A loop histidine, flanked by an isoleucine and close to two more histidines and several acidic residues, marked the binding site on the target, a plastocyanin-like domain-containing protein from Streptosporangiaceae. The binder was a 118-residue nanobody. All structures and binding outcomes were predicted from modelled interfaces, and none was measured.

Target sequence: MTPPPARIDVTRGQIVRIMVRSDATDVAHVHGYDKAAYLEPNKPGTIAFLADQSGLFAVETHISDLQLLQLAVH

Starting nanobody: EVQLVESGGGLVQAGGSLRLSCAASGSISGSSLMRWYRQAPGKQRELVASIVRNGMAAYVDSVKGRFTISRDNAENTLYLQMNSLKPEDTAVYYCWDQREDPDSRKYWGQGTQVTVSS

Predicted complex (target, then binder):
Amino acid sequence: MTPPPARIDVTRGQIVRIMVRSDATDVAHVHGYDKAAYLEPNKPGTIAFLADQSGLFAVETHISDLQLLQLAVH
Amino acid sequence: EVQLVESGGGLVQAGGSLRLSCAASGSISGSSLMRWYRQAPGKQRELVASIVRNGMAAYVDSVKGRFTISRDNAENTLYLQMNSLKPEDTAVYYCWDQREDPDSRKYWGQGTQVTVSS
Repeated sequence: MTPPPARIDVTRGQIVRIMVRSDATDVAHVHGYDKAAYLEPNKPGTIAFLADQSGLFAVETHISDLQLLQLAVH
Repeated sequence: EVQLVESGGGLVQAGGSLRLSCAASGSISGSSLMRWYRQAPGKQRELVASIVRNGMAAYVDSVKGRFTISRDNAENTLYLQMNSLKPEDTAVYYCWDQREDPDSRKYWGQGTQVTVSS
């Protein structure tokens, strides 16, 4: 059982930037907003977007299958 | 509800190619994530490739450079192009779909056999 992911609260209308590092080739993805970045060893990926929709959005990697955080936009 | 049906498997010699298809009964435009998995005899099911809704894809190391996952939202179909096949790629291949919220429901296909002879 992995610990629950951190919940990050942002205000609707803010620019969100998420930097993700991985030791392996992967893709990091913000569900709902459908924003993603490729990850390579020693080359962090950055996801940036305007948080213009309220809700709760998972951020995950899809080869290593990790839930990185939950983004709460209010 | 989404039903997934795989096709395109078969017997192929090492070095050959196959293209797998996964036909979905519902719109895959509502899918946040689609994947191919495979299960060789006596082994656990393992991930092969993932593709997100916007088309960005990633692969496990053992197939990177040889396999290509793609999706066609207009045809409600997920594909796996498999090139330079090796005997160790022999497995039942499964399509997998995760729906966009609220439940993030996950759906499995029934599998299609790929056999690579040496």

Residues were numbered sequentially along each chain, without an antibody scheme. That histidine, target His62, lay against binder Leu33 and Ser50. Binder Arg35 and Arg53 formed salt bridges with target Asp65 and Asp34, respectively, while binder Met56 covered a patch of target strands. Each candidate was built on and compared with the best design so far, called the reference.

## Candidate 1: V52P

When V52P was introduced into the starting design, predicted binding declined sharply. Val52, in CDR2, had rested against target His29, and the variant could not be placed reliably. Proline restricts the backbone and lacks an amide hydrogen, so it may have distorted CDR2.

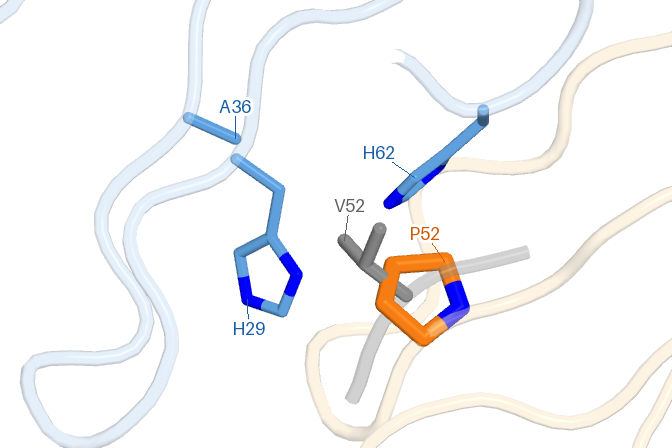
V52P near target His29, Ala36 and His62, with the old side chain gray, the new one orange and target residues blue. These views use one predicted model apiece and draw its polar contacts as dashes; the text goes by what most predictions agree on, which may be fewer bonds.

## Candidate 2: L33F

The L33F replacement was neutral with respect to predicted affinity and was not retained. In CDR1, phenylalanine kept leucine's contact with target His62 and also reached His31. Losses elsewhere, including the backbone hydrogen bond from binder Ala57 to target Tyr38, may have offset that gain.

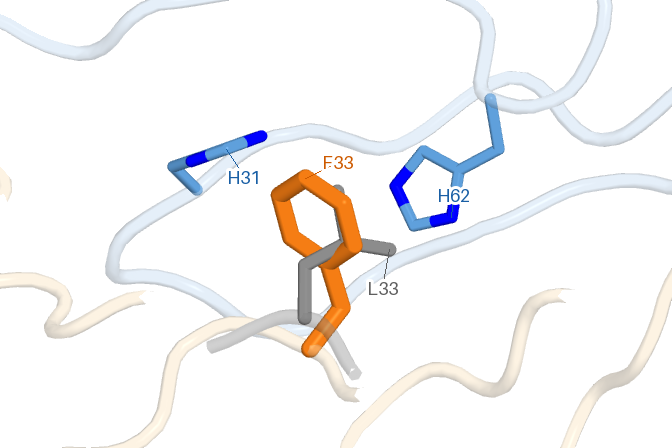
L33F beside target His31 and His62.

## Candidate 3: L33V

The effect of L33V on predicted binding was strongly favorable, and this candidate became the reference. Valine still touched target His62, which now also met binder Val52, while binder Asn54 settled against target Asp34. The shorter hydrophobic side chain probably let the neighboring residues fit more closely.

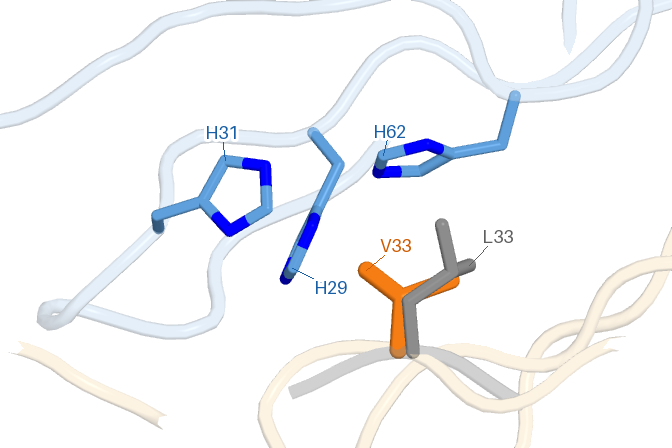
L33V with target His29, His31 and His62.

## Candidate 4: M56V

M56V was neutral for predicted binding, leaving the reference unchanged. Methionine in CDR2 had spanned target Val27, Ala36, Ala37 and Tyr38. Valine reached only the first two, and binder Ala57 lost its hydrogen bond to Tyr38. A smaller nonpolar contact apparently sufficed.

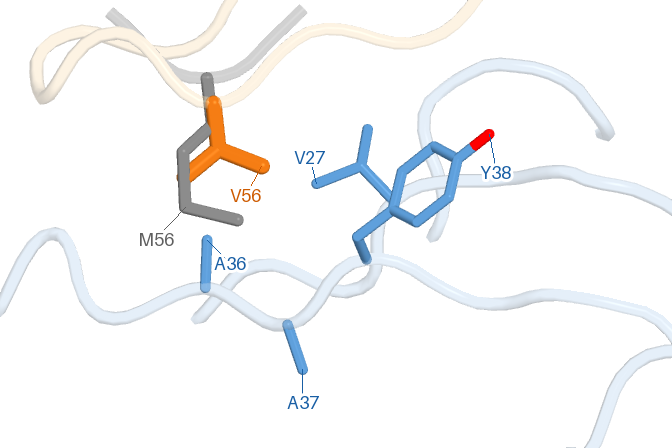
M56V beside target Val27, Ala36, Ala37 and Tyr38.

## Candidate 5: R35I

R35I yielded a binder expected to grip the target far less firmly than the reference. Arg35, in CDR1, had hydrogen-bonded to target His62 and paired with Asp65. An isoleucine side chain can do neither, which may explain why no dependable complex emerged.

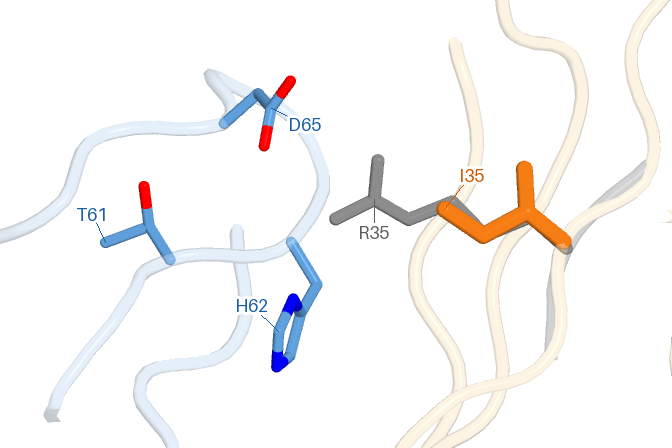
R35I laid onto the earlier design's pose, near target Thr61, His62 and Asp65.

## Candidate 6: V52N

When V52N was introduced, modelled binding fell steeply. Binder Val52 had lain against target His29 and His62, whereas the variant had no convincing placement. A polar amide probably suited those rings poorly, since burying it costs hydrogen bonds to water.

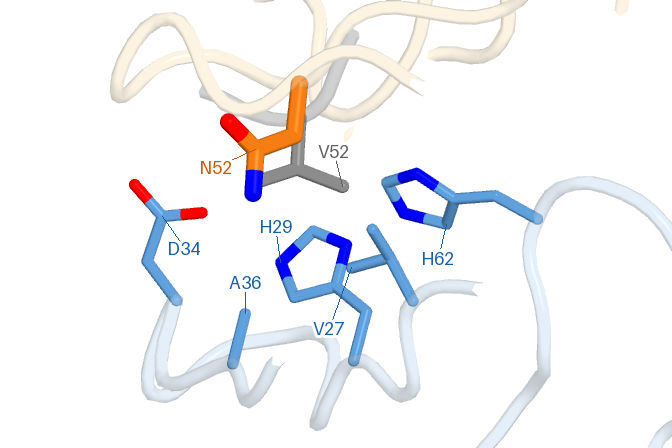
V52N among target Val27, His29, Asp34, Ala36 and His62.

## Candidate 7: M56Q

The M56Q replacement greatly reduced predicted affinity, and the bound arrangement became uncertain. Glutamine is about as long as methionine, yet the shorter valine had been tolerated. The patch around target Val27 and Ala36 therefore seemed to need nonpolar character more than reach.

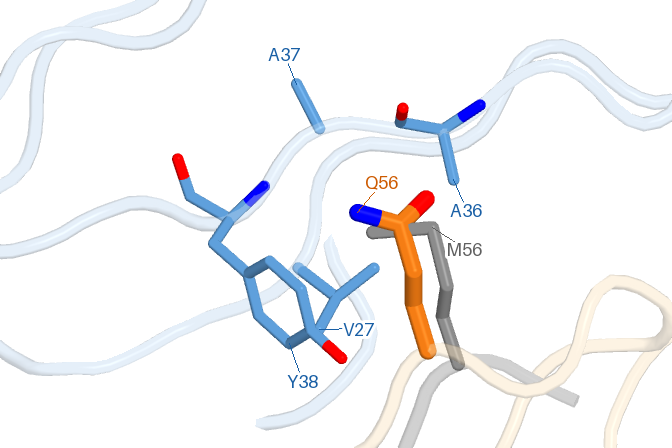
M56Q near target Val27, Ala36, Ala37 and Tyr38.

## Candidate 8: R53N+N54K+A57L+D101M

The computed effect of R53N+N54K+A57L+D101M on binding was severely detrimental. In the reference, binder Arg53 and Asn54 had engaged target Asp34, the Ala57 backbone had bonded to target Tyr38, and Asp101 in CDR3 had lacked a steady partner. Disruption around Asp34 was plausible, but the model was unreliable and no single replacement could be blamed.

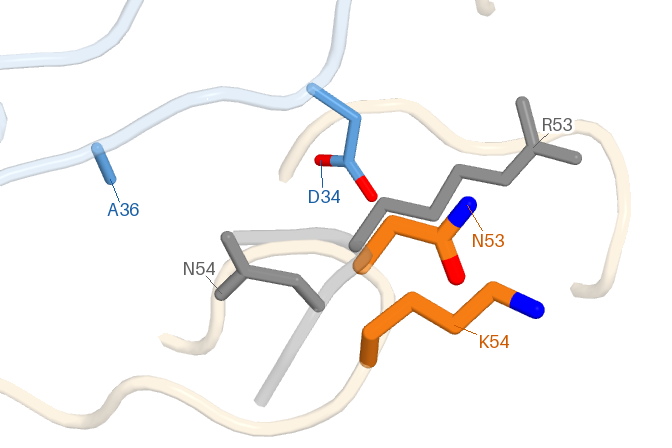
N54K and R53N near target Asp34 and Ala36.

## Candidate 9: V52I

V52I was unfavorable for predicted binding. Isoleucine preserved the contacts with target His29 and His62, but binder Asn54 lost its packing and a backbone hydrogen bond with target Asp34. One extra carbon may have been enough to displace the adjoining loop.

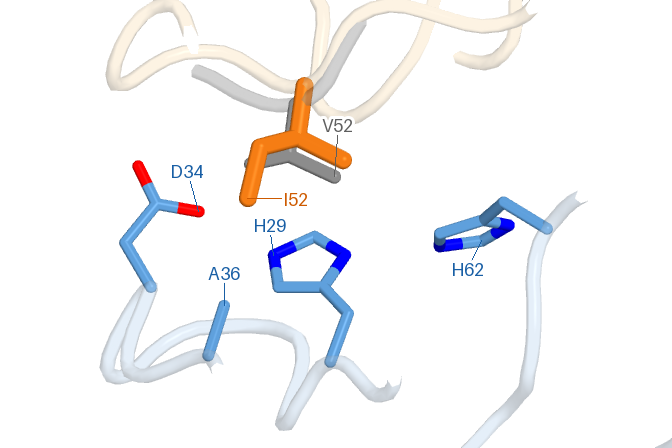
V52I with target His29, Asp34, Ala36 and His62.

## Candidate 10: V52Q

V52Q gave a binder predicted to hold the target much more weakly than the reference. No trustworthy interface remained to compare with valine's packing against target His29 and His62. Glutamine presumably combined the drawbacks of added bulk and polarity.

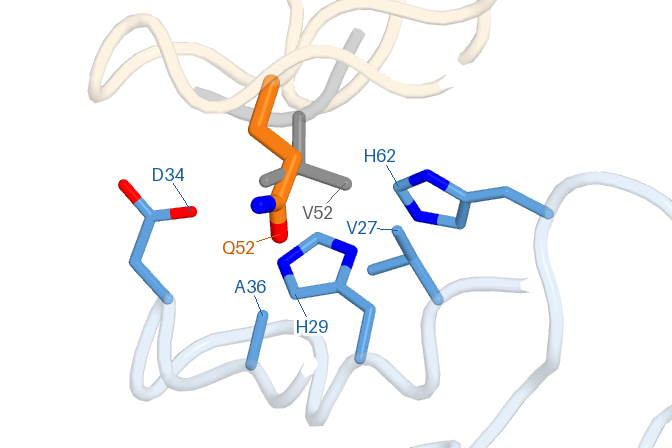
V52Q among target Val27, His29, Asp34, Ala36 and His62.

## Candidate 11: V33M+S50K+V52I+D101F

When V33M+S50K+V52I+D101F was introduced, predicted binding dropped sharply, with no well-defined complex. Binder Val33, Ser50 and Val52 had all touched target His62, and all were enlarged, which suggested crowding. Only V52I had been tried alone, with a milder penalty, and the other contributions could not be separated.

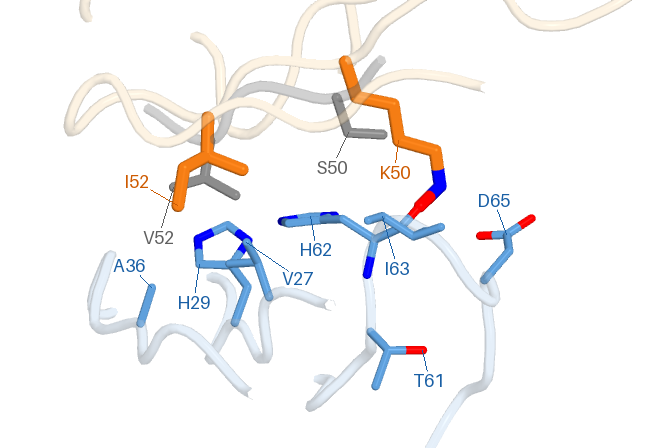
S50K and V52I near target residues including His29, His62, Ile63 and Asp65.

## Candidate 12: G30R+V33L+R53L+M56I

The G30R+V33L+R53L+M56I combination greatly lowered computed affinity and left the binder's position unresolved. It restored the less favored leucine beside target His62 and removed a positive charge near target Asp34. Either could have mattered, as could the changes at binder Gly30, previously without a steady contact, and at Met56 over the strands.

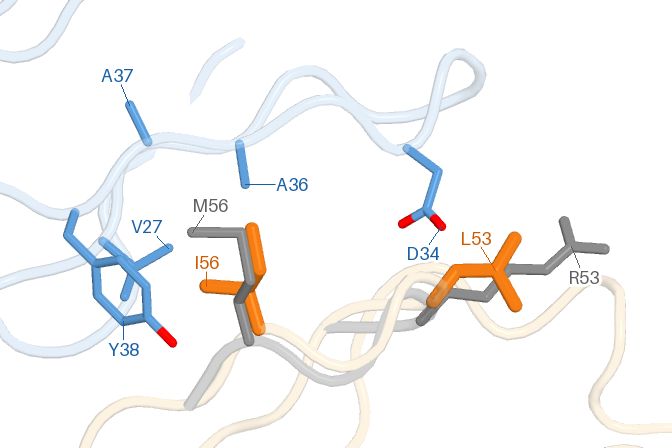
M56I and R53L with target Val27, Asp34, Ala36, Ala37 and Tyr38.

## Candidate 13: R53K+M56E+Y59L+E100Q

The effect of R53K+M56E+Y59L+E100Q on modelled binding was strongly detrimental. Binder Lys53 lost arginine's contact with target Asp34, although Gln100 in CDR3 gained a hydrogen bond there, and Leu59 stayed peripheral. Binder Glu56 no longer reached target Val27 or Tyr38, and Arg35 lost its links to target His62 and Asp65. Charge on a nonpolar patch and the broken salt bridge were plausible causes, though neither was isolated.

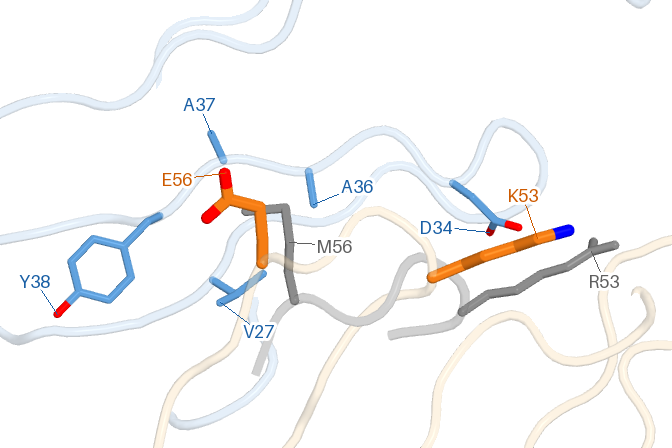
M56E and R53K with target Val27, Asp34, Ala36, Ala37 and Tyr38.

## Candidate 14: Y59T

Y59T was favorable for predicted binding and joined L33V in the reference. Both tyrosine and threonine at this CDR2 position only grazed target Ile63, and binder Ala58 lost its contact with target Val27. The contacts did not explain the improvement.

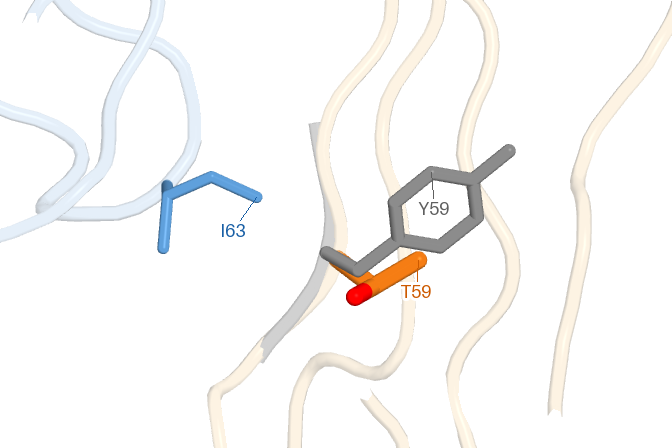
Y59T beside target Ile63.

## Candidate 15: M56V+Q98R+P102R+R105A

M56V+Q98R+P102R+R105A yielded a binder expected to grip more firmly than the reference, and all four replacements were carried forward. In CDR3, Gln98 had only brushed target His31 and Glu60, whereas Arg98 formed a salt bridge with Glu60. Binder Pro102 had lacked a steady contact, but Arg102 paired with target Glu60 and Asp65, lay against Leu66 and Gln67, and hydrogen-bonded to the backbone of Asp65 and Leu66.

Binder Val56 covered target Val27, Ala36 and Tyr38, while binder position 105 remained without a stable partner. Since M56V alone had been neutral, charge pairing by the new arginines seemed the likeliest explanation, although neither was tested separately.

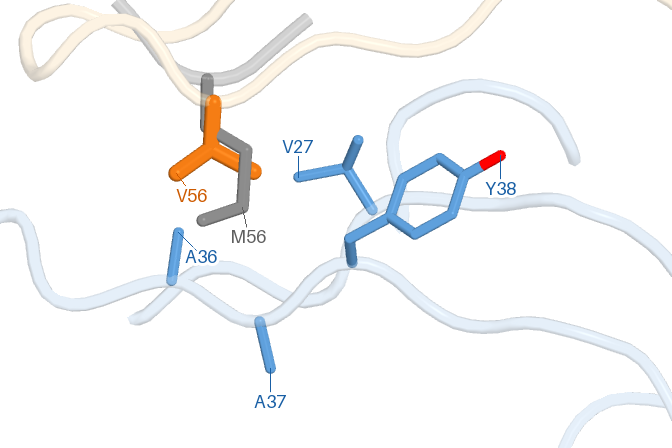
M56V near target Val27, Ala36, Ala37 and Tyr38.

## Candidate 16: V33S

When V33S was introduced into the reference, predicted binding declined greatly. Serine exchanged valine's packing against target His62 for a hydrogen bond. Binder Asp101 also lost its contacts with target His31 and Ala58, and Arg102 lost its backbone hydrogen bond to target Glu60. Small size apparently helped here only when accompanied by a nonpolar surface.

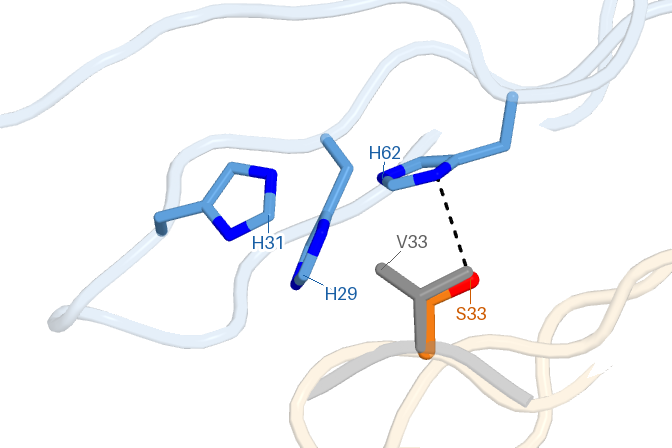
V33S with target His29, His31 and His62.

## The final design and the site's preferences

The best design was candidate 15, which carried L33V+M56V+Y59T+Q98R+P102R+R105A. It was predicted to bind far better than the starting nanobody, with a confidently modelled interface.

Final sequence: EVQLVESGGGLVQAGGSLRLSCAASGSISGSSVMRWYRQAPGKQRELVASIVRNGVAATVDSVKGRFTISRDNAENTLYLQMNSLKPEDTAVYYCWDRREDRDSAKYWGQGTQVTVSS

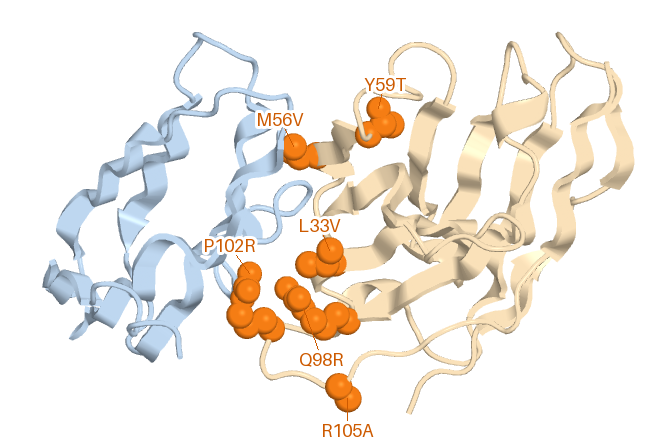
The final complex, with the target pale blue, the binder pale orange and side chains that differ from the start as orange spheres.

The predictions favored compact nonpolar side chains against the target's histidines, with valine the best residue tried at binder positions 33 and 52 and Ser50 alongside at target His62. Over the strand patch at target Val27 and Ala36, binder position 56 accepted either methionine or valine. Around these contacts, the favored design met acidic residues with arginines: binder Arg35 at target Asp65, Arg53 at Asp34, and Arg98 and Arg102 at Glu60. Threonine was preferred to tyrosine at binder position 59, for reasons that remained unclear.

The changes to avoid, according to the predictions, were added bulk or polarity at binder positions 33 and 52, proline at 52, a polar side chain at 56, and loss of the arginine at 35.